Side-chain substitutions in a nanobody designed against a Bacteroidota helix-turn-helix domain protein

Target sequence: MIRDSDKITLKQLGGRIKVLRLAKKLTFRKMALRCNVDFSDIQKIESGKVNITVITLIELAKALEVEPMELLNFNES

Starting nanobody (VHH) sequence: QVQLQESGGGLVQAGGSLRLSCTVSGRLEDFSFLGWFRQAAGKGREFVAAMWTSGDNTYHTDSVKGRFTISKDSAKNTMYLQMNSLKPEDTAVYYCAHWSVSENYDSVNDLDNWGQGTQVTVSS

The site on the target, a helix-turn-helix domain protein from Bacteroidota, centred on the helix spanning Ile8 to Ala23, where lysines and arginines flank a nonpolar surface of Gly15, Val19, Leu22 and Ala23. In the starting design, binder Phe31, Phe33, Phe47, Trp52 and Tyr59 lay along this helix. The CDR2 loop also reached the target's C-terminal tail, Phe74 to Glu76, while CDR3 extended across target Lys18 and Arg21 to Phe28 and Gln43. Numbering is sequential along each chain and follows no antibody scheme.

All structures and binding effects described here were computed, not measured, and however plausible they remain predictions. Each step made substitutions in the best design so far, called the incumbent, and was compared with it.

Step 1, T58K+Y105R, gave a large predicted loss. In CDR2, lysine gave up the hydrogen bond from Thr58 to the backbone of target Glu76. In CDR3, Arg105 kept the backbone bond to target Arg21 but lost the tyrosine's packing against target Lys18, and binder Val101 and Asn104 lost contacts too. A positive charge beside two basic target residues may have unsettled the loop. The starting design remained the incumbent.

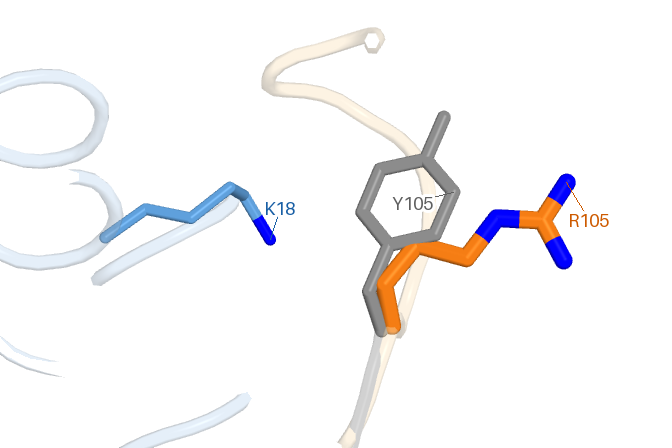
Y105R beside target Lys18, with the old side chain in gray, the new one in orange and the target in blue. Dashes in these pictures mark polar contacts in a single prediction; the discussion ignores those that don't recur across predictions.

With N57R+V108Q in step 2, the modelled interface deteriorated sharply. Asn57 in CDR2 had hydrogen-bonded to target Phe74 and Asn75, and Val108 in CDR3 had made a nonpolar contact with target Leu22. The variant could not be placed reliably on the target, so the cause could not be traced, and it was dropped.

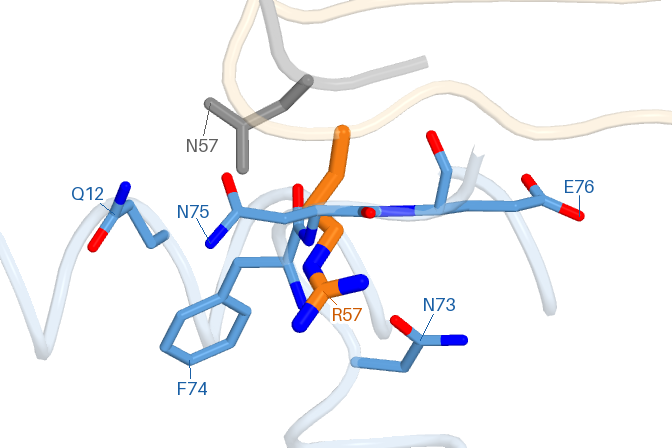
N57R overlaid on the earlier design's pose, with target Gln12 and Asn73 to Glu76.

Step 3, F31V+N57G, left predicted binding about level and was not carried forward. In CDR1, the smaller Val31 still met target Lys11 but no longer reached Ile8. Gly57 only grazed the target's tail, and the salt bridge from binder Lys65 to target Glu76 disappeared. Binder Tyr59 shifted from target Arg16 to Leu20 and Ala23, and this new packing may have offset the losses.

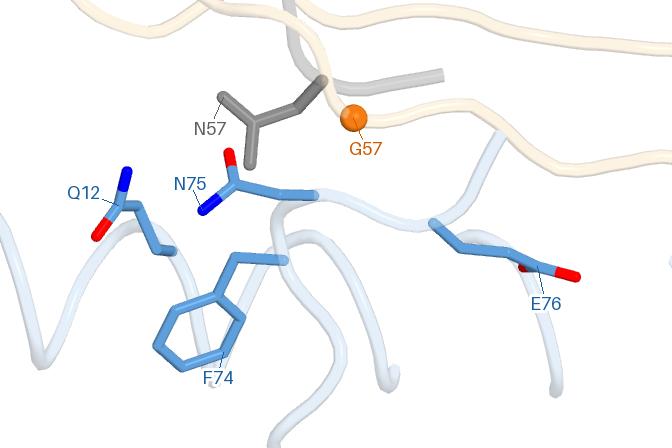
N57G with target Gln12, Phe74, Asn75 and Glu76.

Y59Q+W99Y produced a predicted loss in step 4 and was discarded. The Tyr59 ring in CDR2 had rested on target Arg16 and Val19; glutamine hydrogen-bonded to Arg16 and the Gln12 backbone but left Val19. In CDR3, Tyr99 met target Leu22, whereas tryptophan had skimmed Lys18 and Val19. The whole binder sat differently, so the new hydrogen bonds belonged to another, apparently poorer, arrangement.

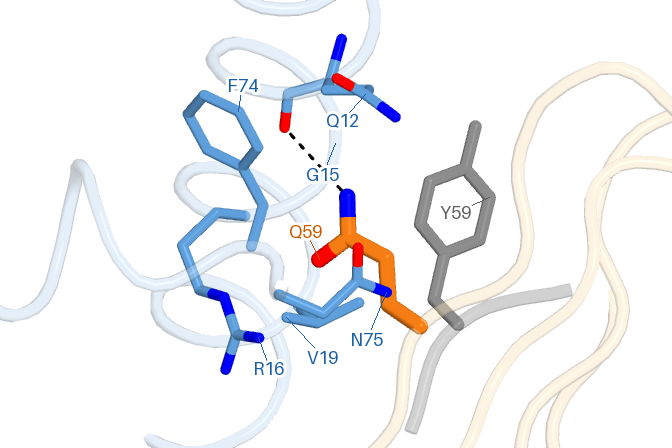
Y59Q with the old binder overlaid on the new pose, near target Gln12, Arg16 and Val19.

In step 5, W99Y+V101A, the modelled interface deteriorated and the incumbent stood. Tyr99 this time lay against target Val19. Val101 in CDR3 had fitted among target Lys11, Gly15 and Ser47, with its backbone bonded to Lys18, and alanine kept only glancing contact. Glycine leaves a hollow on a helix surface, and alanine was probably too small to fill it.

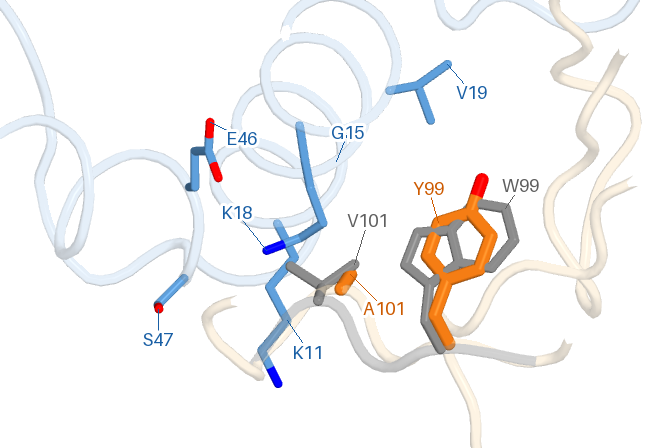
W99Y+V101A among target Lys11, Gly15, Lys18, Val19 and Ser47.

Step 6 tested V101N+N104Q, a predicted loss that was not kept. Further along CDR3, Gln104 lay against target Phe28 and Gln43 as asparagine had. Asn101 held the backbone bond to target Lys18 but exchanged valine's packing for a hydrogen bond to the target Lys11 backbone. That polar contact seemed a poor replacement for a close nonpolar fit, although the longer Gln104 may also have contributed.

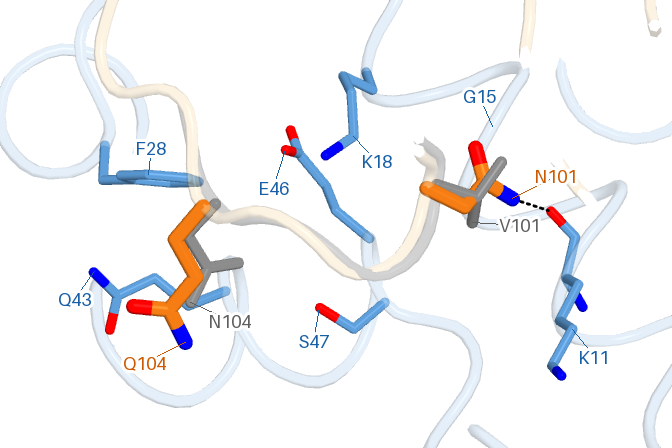
V101N+N104Q with target Lys11, Gly15, Lys18, Phe28 and Gln43.

With D56N+E103K in step 7, the modelled interface improved. The contacts did not explain why: position 56 in CDR2 had no stable partner before or after, and position 103 in CDR3 kept the same backbone bond to target Lys18. Both substitutions made the binder more positive, but simple charge attraction was not an obvious explanation beside so basic a helix. The pair was carried forward in the new incumbent.

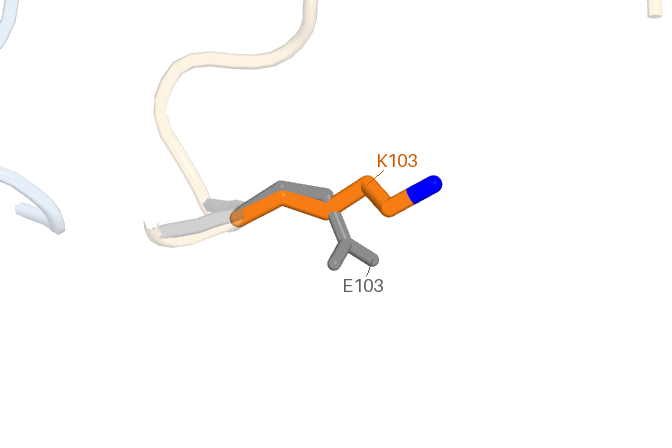
E103K, with no target residue near enough to be drawn.

Step 8, F31V+D106H, brought a large predicted loss and was set aside. Val31 retained none of phenylalanine's packing against target Ile8 and Lys11. In CDR3, His106 still contacted target Arg21 and Phe28, but lost aspartate's contact with Thr27 and its hydrogen bond to the Phe28 backbone. Because F31V had been tolerated in step 3, the bulkier histidine was the likelier cause, though Val31 made less contact here.

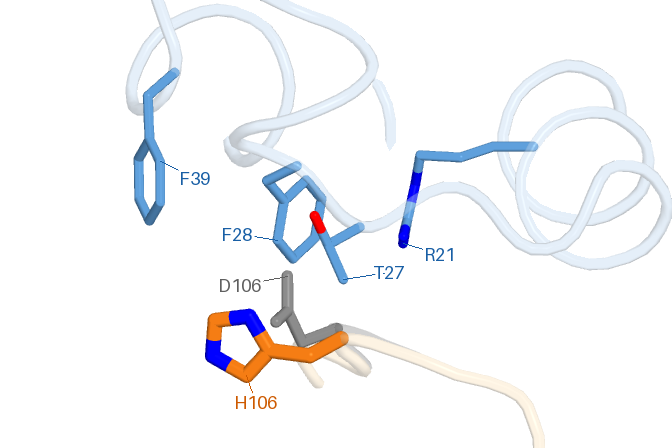
D106H with target Arg21, Thr27, Phe28 and Phe39.

After N104T+S107W in step 9, the modelled interface deteriorated severely, and the incumbent was retained. Binder Asn104 had lain against target Phe28 and Gln43, and Ser107, also in CDR3, had only brushed target Arg21 and Leu22. No dependable complex emerged. A branched residue at 104 or a large ring at 107 could have distorted the loop.

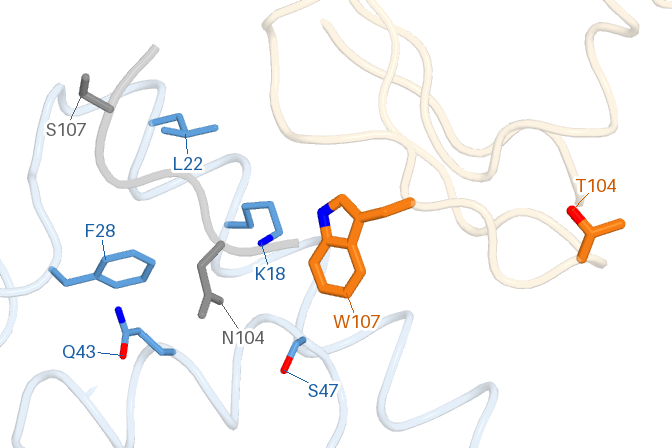
N104T+S107W overlaid on the earlier design's pose, with target Lys18, Leu22, Phe28 and Gln43.

Step 10, N57T+V101T, gave a predicted loss and was dropped. Thr57 reproduced asparagine's contacts with target Phe74. Thr101, however, lost valine's close packing and its backbone bond to target Lys18. Threonine has nearly the shape of valine, with a hydroxyl replacing one methyl, which suggested that nonpolar character mattered here as well as size.

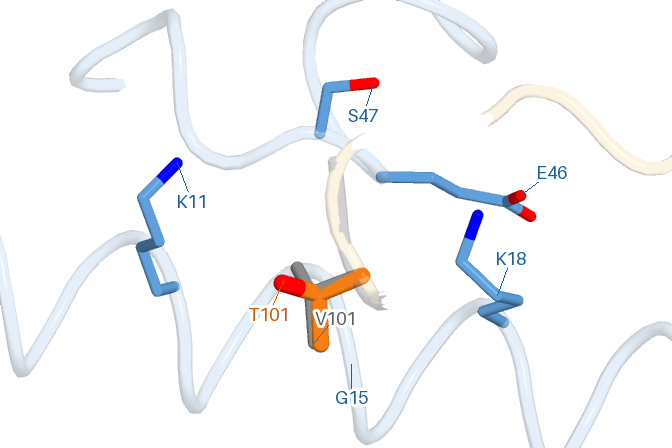
V101T among target Lys11, Gly15, Lys18, Glu46 and Ser47.

For V101W+K103Q in step 11, the predicted loss was large. Gln103 kept the backbone bond to target Lys18, whereas Trp101 lost its own and no longer packed against target Ser47. Binder Phe31 came away from target Ile8 and Lys11, and binder Trp52 slid along the helix toward Val19. The new indole was probably too large for valine's space and displaced the neighbouring loops. Neither substitution was kept.

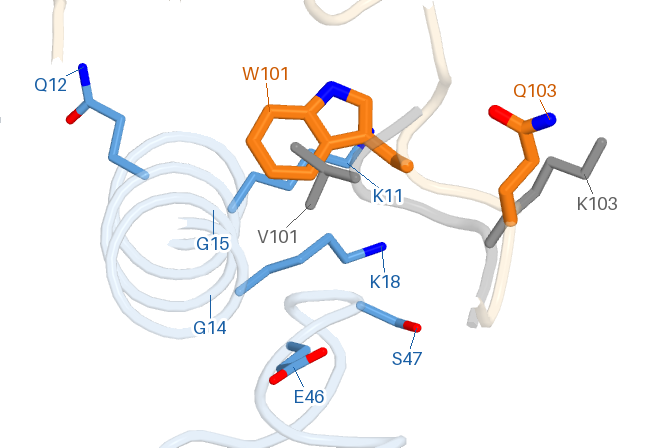
V101W+K103Q with target Lys11, Gly14, Gly15, Lys18 and Ser47.

Step 12 introduced N104K+S107W, and the modelled interface deteriorated greatly. The variant found no trustworthy placement, leaving unknown whether Lys104 could reach target Phe28 and Gln43, and it was discarded. Sharing S107W with step 9 cast suspicion on the tryptophan, but both variants also removed binder Asn104.

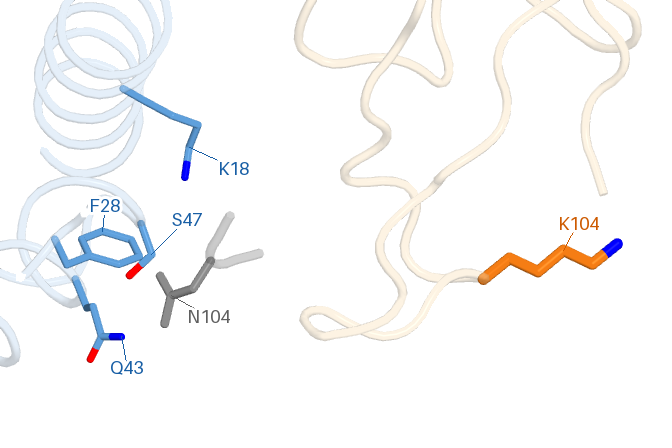
N104K overlaid on the earlier design's pose, with target Lys18, Phe28, Gln43 and Ser47.

T58A+W99F yielded a predicted gain in step 13. In the incumbent, Thr58 made only marginal contact with target Arg16 and the tail, so alanine gave up little. Phe99 settled against target Lys18 and Val19, which tryptophan had merely skimmed. The smaller, wholly nonpolar ring plausibly fitted better against the valine and the lysine's hydrocarbon stem, although neither substitution was tested alone. Both entered the incumbent.

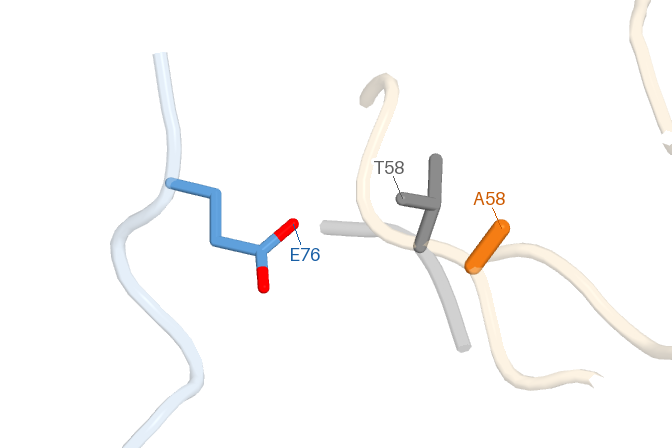
T58A near target Glu76.

In step 14, Y59V+Y105W led to a predicted loss and was not adopted. Binder Tyr59 by now covered target Val19, Leu20 and Ala23; valine gained Arg16 but gave up Ala23. Trp105 kept tyrosine's contacts, yet binder Phe99 lost its packing with target Lys18, as did binder Val108 with target Leu22. New CDR2 hydrogen bonds to target Arg16 apparently did not compensate for the lost packing.

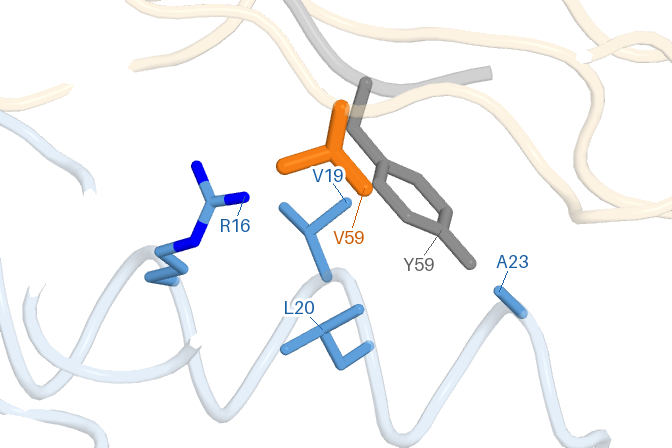
Y59V with target Arg16, Val19, Leu20 and Ala23.

The modelled interface deteriorated steeply with N104L+D106L in step 15, leaving the incumbent in place. Both original residues had rested against target Phe28, but no reliable arrangement was found for the leucines. Although roughly similar in shape to aspartate, a leucine side chain cannot hydrogen-bond to the Phe28 backbone, so the loop may have lost a polar anchor.

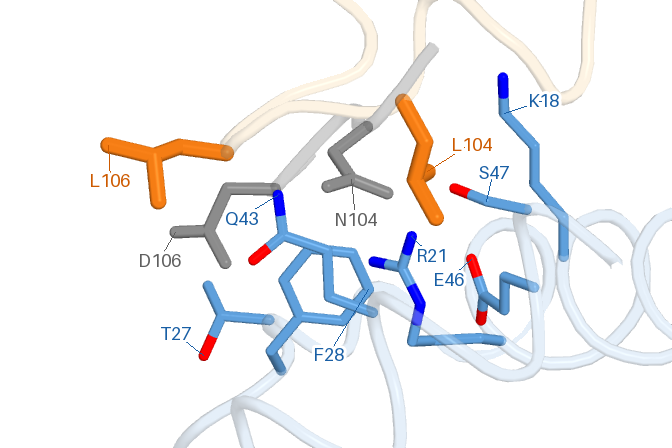
N104L+D106L overlaid on the site formed by target Arg21, Thr27, Phe28 and Gln43.

Step 16, F33I+Y59W, made no appreciable difference to predicted binding and was not kept. Ile33 in CDR1 held target Val19 but lost Gly15, while Trp59 covered the same nonpolar patch as tyrosine. Binder Ala50 and Trp52 closed onto target Val19, perhaps balancing the loss of the salt bridge from binder Glu46 to target Lys25 and the bond from binder Asn57 to target Phe74.

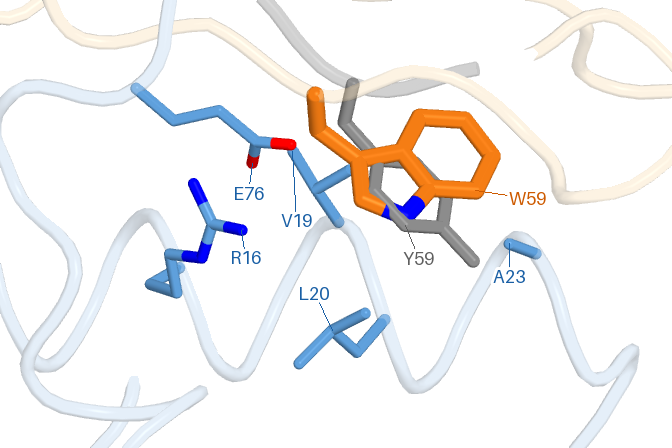
Y59W with target Arg16, Val19, Leu20, Ala23 and Glu76.

With N57K+D106N in step 17, predicted binding was essentially unchanged, and the incumbent stayed. Asn106 preserved aspartate's contacts, including the bond to the target Phe28 backbone, suggesting that shape and hydrogen bonding mattered more than charge. Lys57 engaged target Asn73, Phe74 and Glu76, while binder Tyr59 left target Leu20. The wider contact with the tail brought no net benefit.

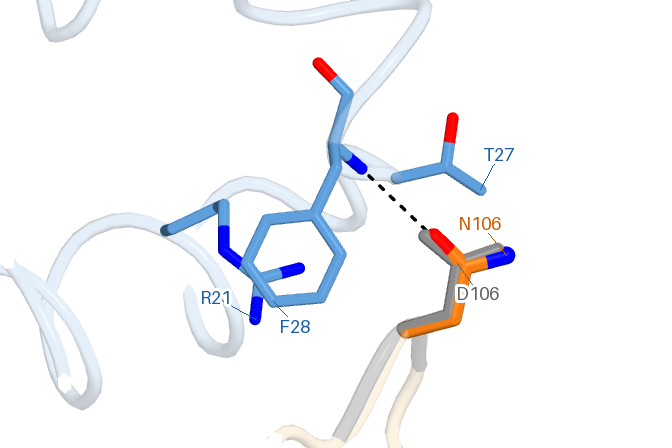
D106N with target Arg21, Thr27 and Phe28.

The best design overall was that of step 13, carrying D56N+T58A+W99F+E103K. Its interface was modelled with confidence, and its predicted gain over the start was large.

Final sequence: QVQLQESGGGLVQAGGSLRLSCTVSGRLEDFSFLGWFRQAAGKGREFVAAMWTSGNNAYHTDSVKGRFTISKDSAKNTMYLQMNSLKPEDTAVYYCAHFSVSKNYDSVNDLDNWGQGTQVTVSS

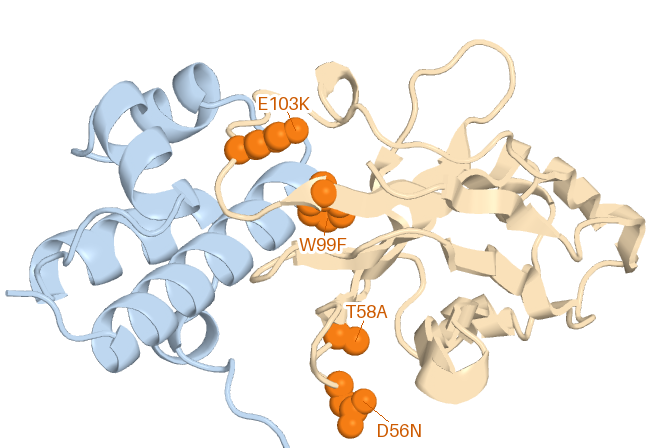
The final complex, with the target in pale blue, the binder in pale orange and the side chains that differ from the start as orange spheres.

The predictions favored a binder that covered the target helix with well-fitted nonpolar side chains. Binder Phe31 and Trp52 lay near target Lys11, binder Phe33, Phe47, Tyr59 and Phe99 surrounded target Val19, and binder Val108 met target Leu22. Position 59 appeared to need an aromatic ring, and at 99 the phenylalanine variant fared better than those with tryptophan or tyrosine. Position 101 seemed to need valine's compact, nonpolar shape, since every variant with a smaller, larger or more polar residue there gave a predicted loss.

CDR3 supplied the main polar anchors, with backbone bonds from 101 and 103 to target Lys18 and from 105 and 106 to target Arg21. Here the predictions favored keeping binder Asn104 and Tyr105, with aspartate or asparagine at 106. They also favored Asn56 together with Lys103, for reasons the contacts did not reveal, while position 57 at the target's tail accepted glycine or lysine in the pairs tested. They argued against bulk at 101 or 107, leucines at 104 and 106, and trading packing on the helix for extra hydrogen bonds. Because substitutions were always made in pairs, each single-position preference remains an inference.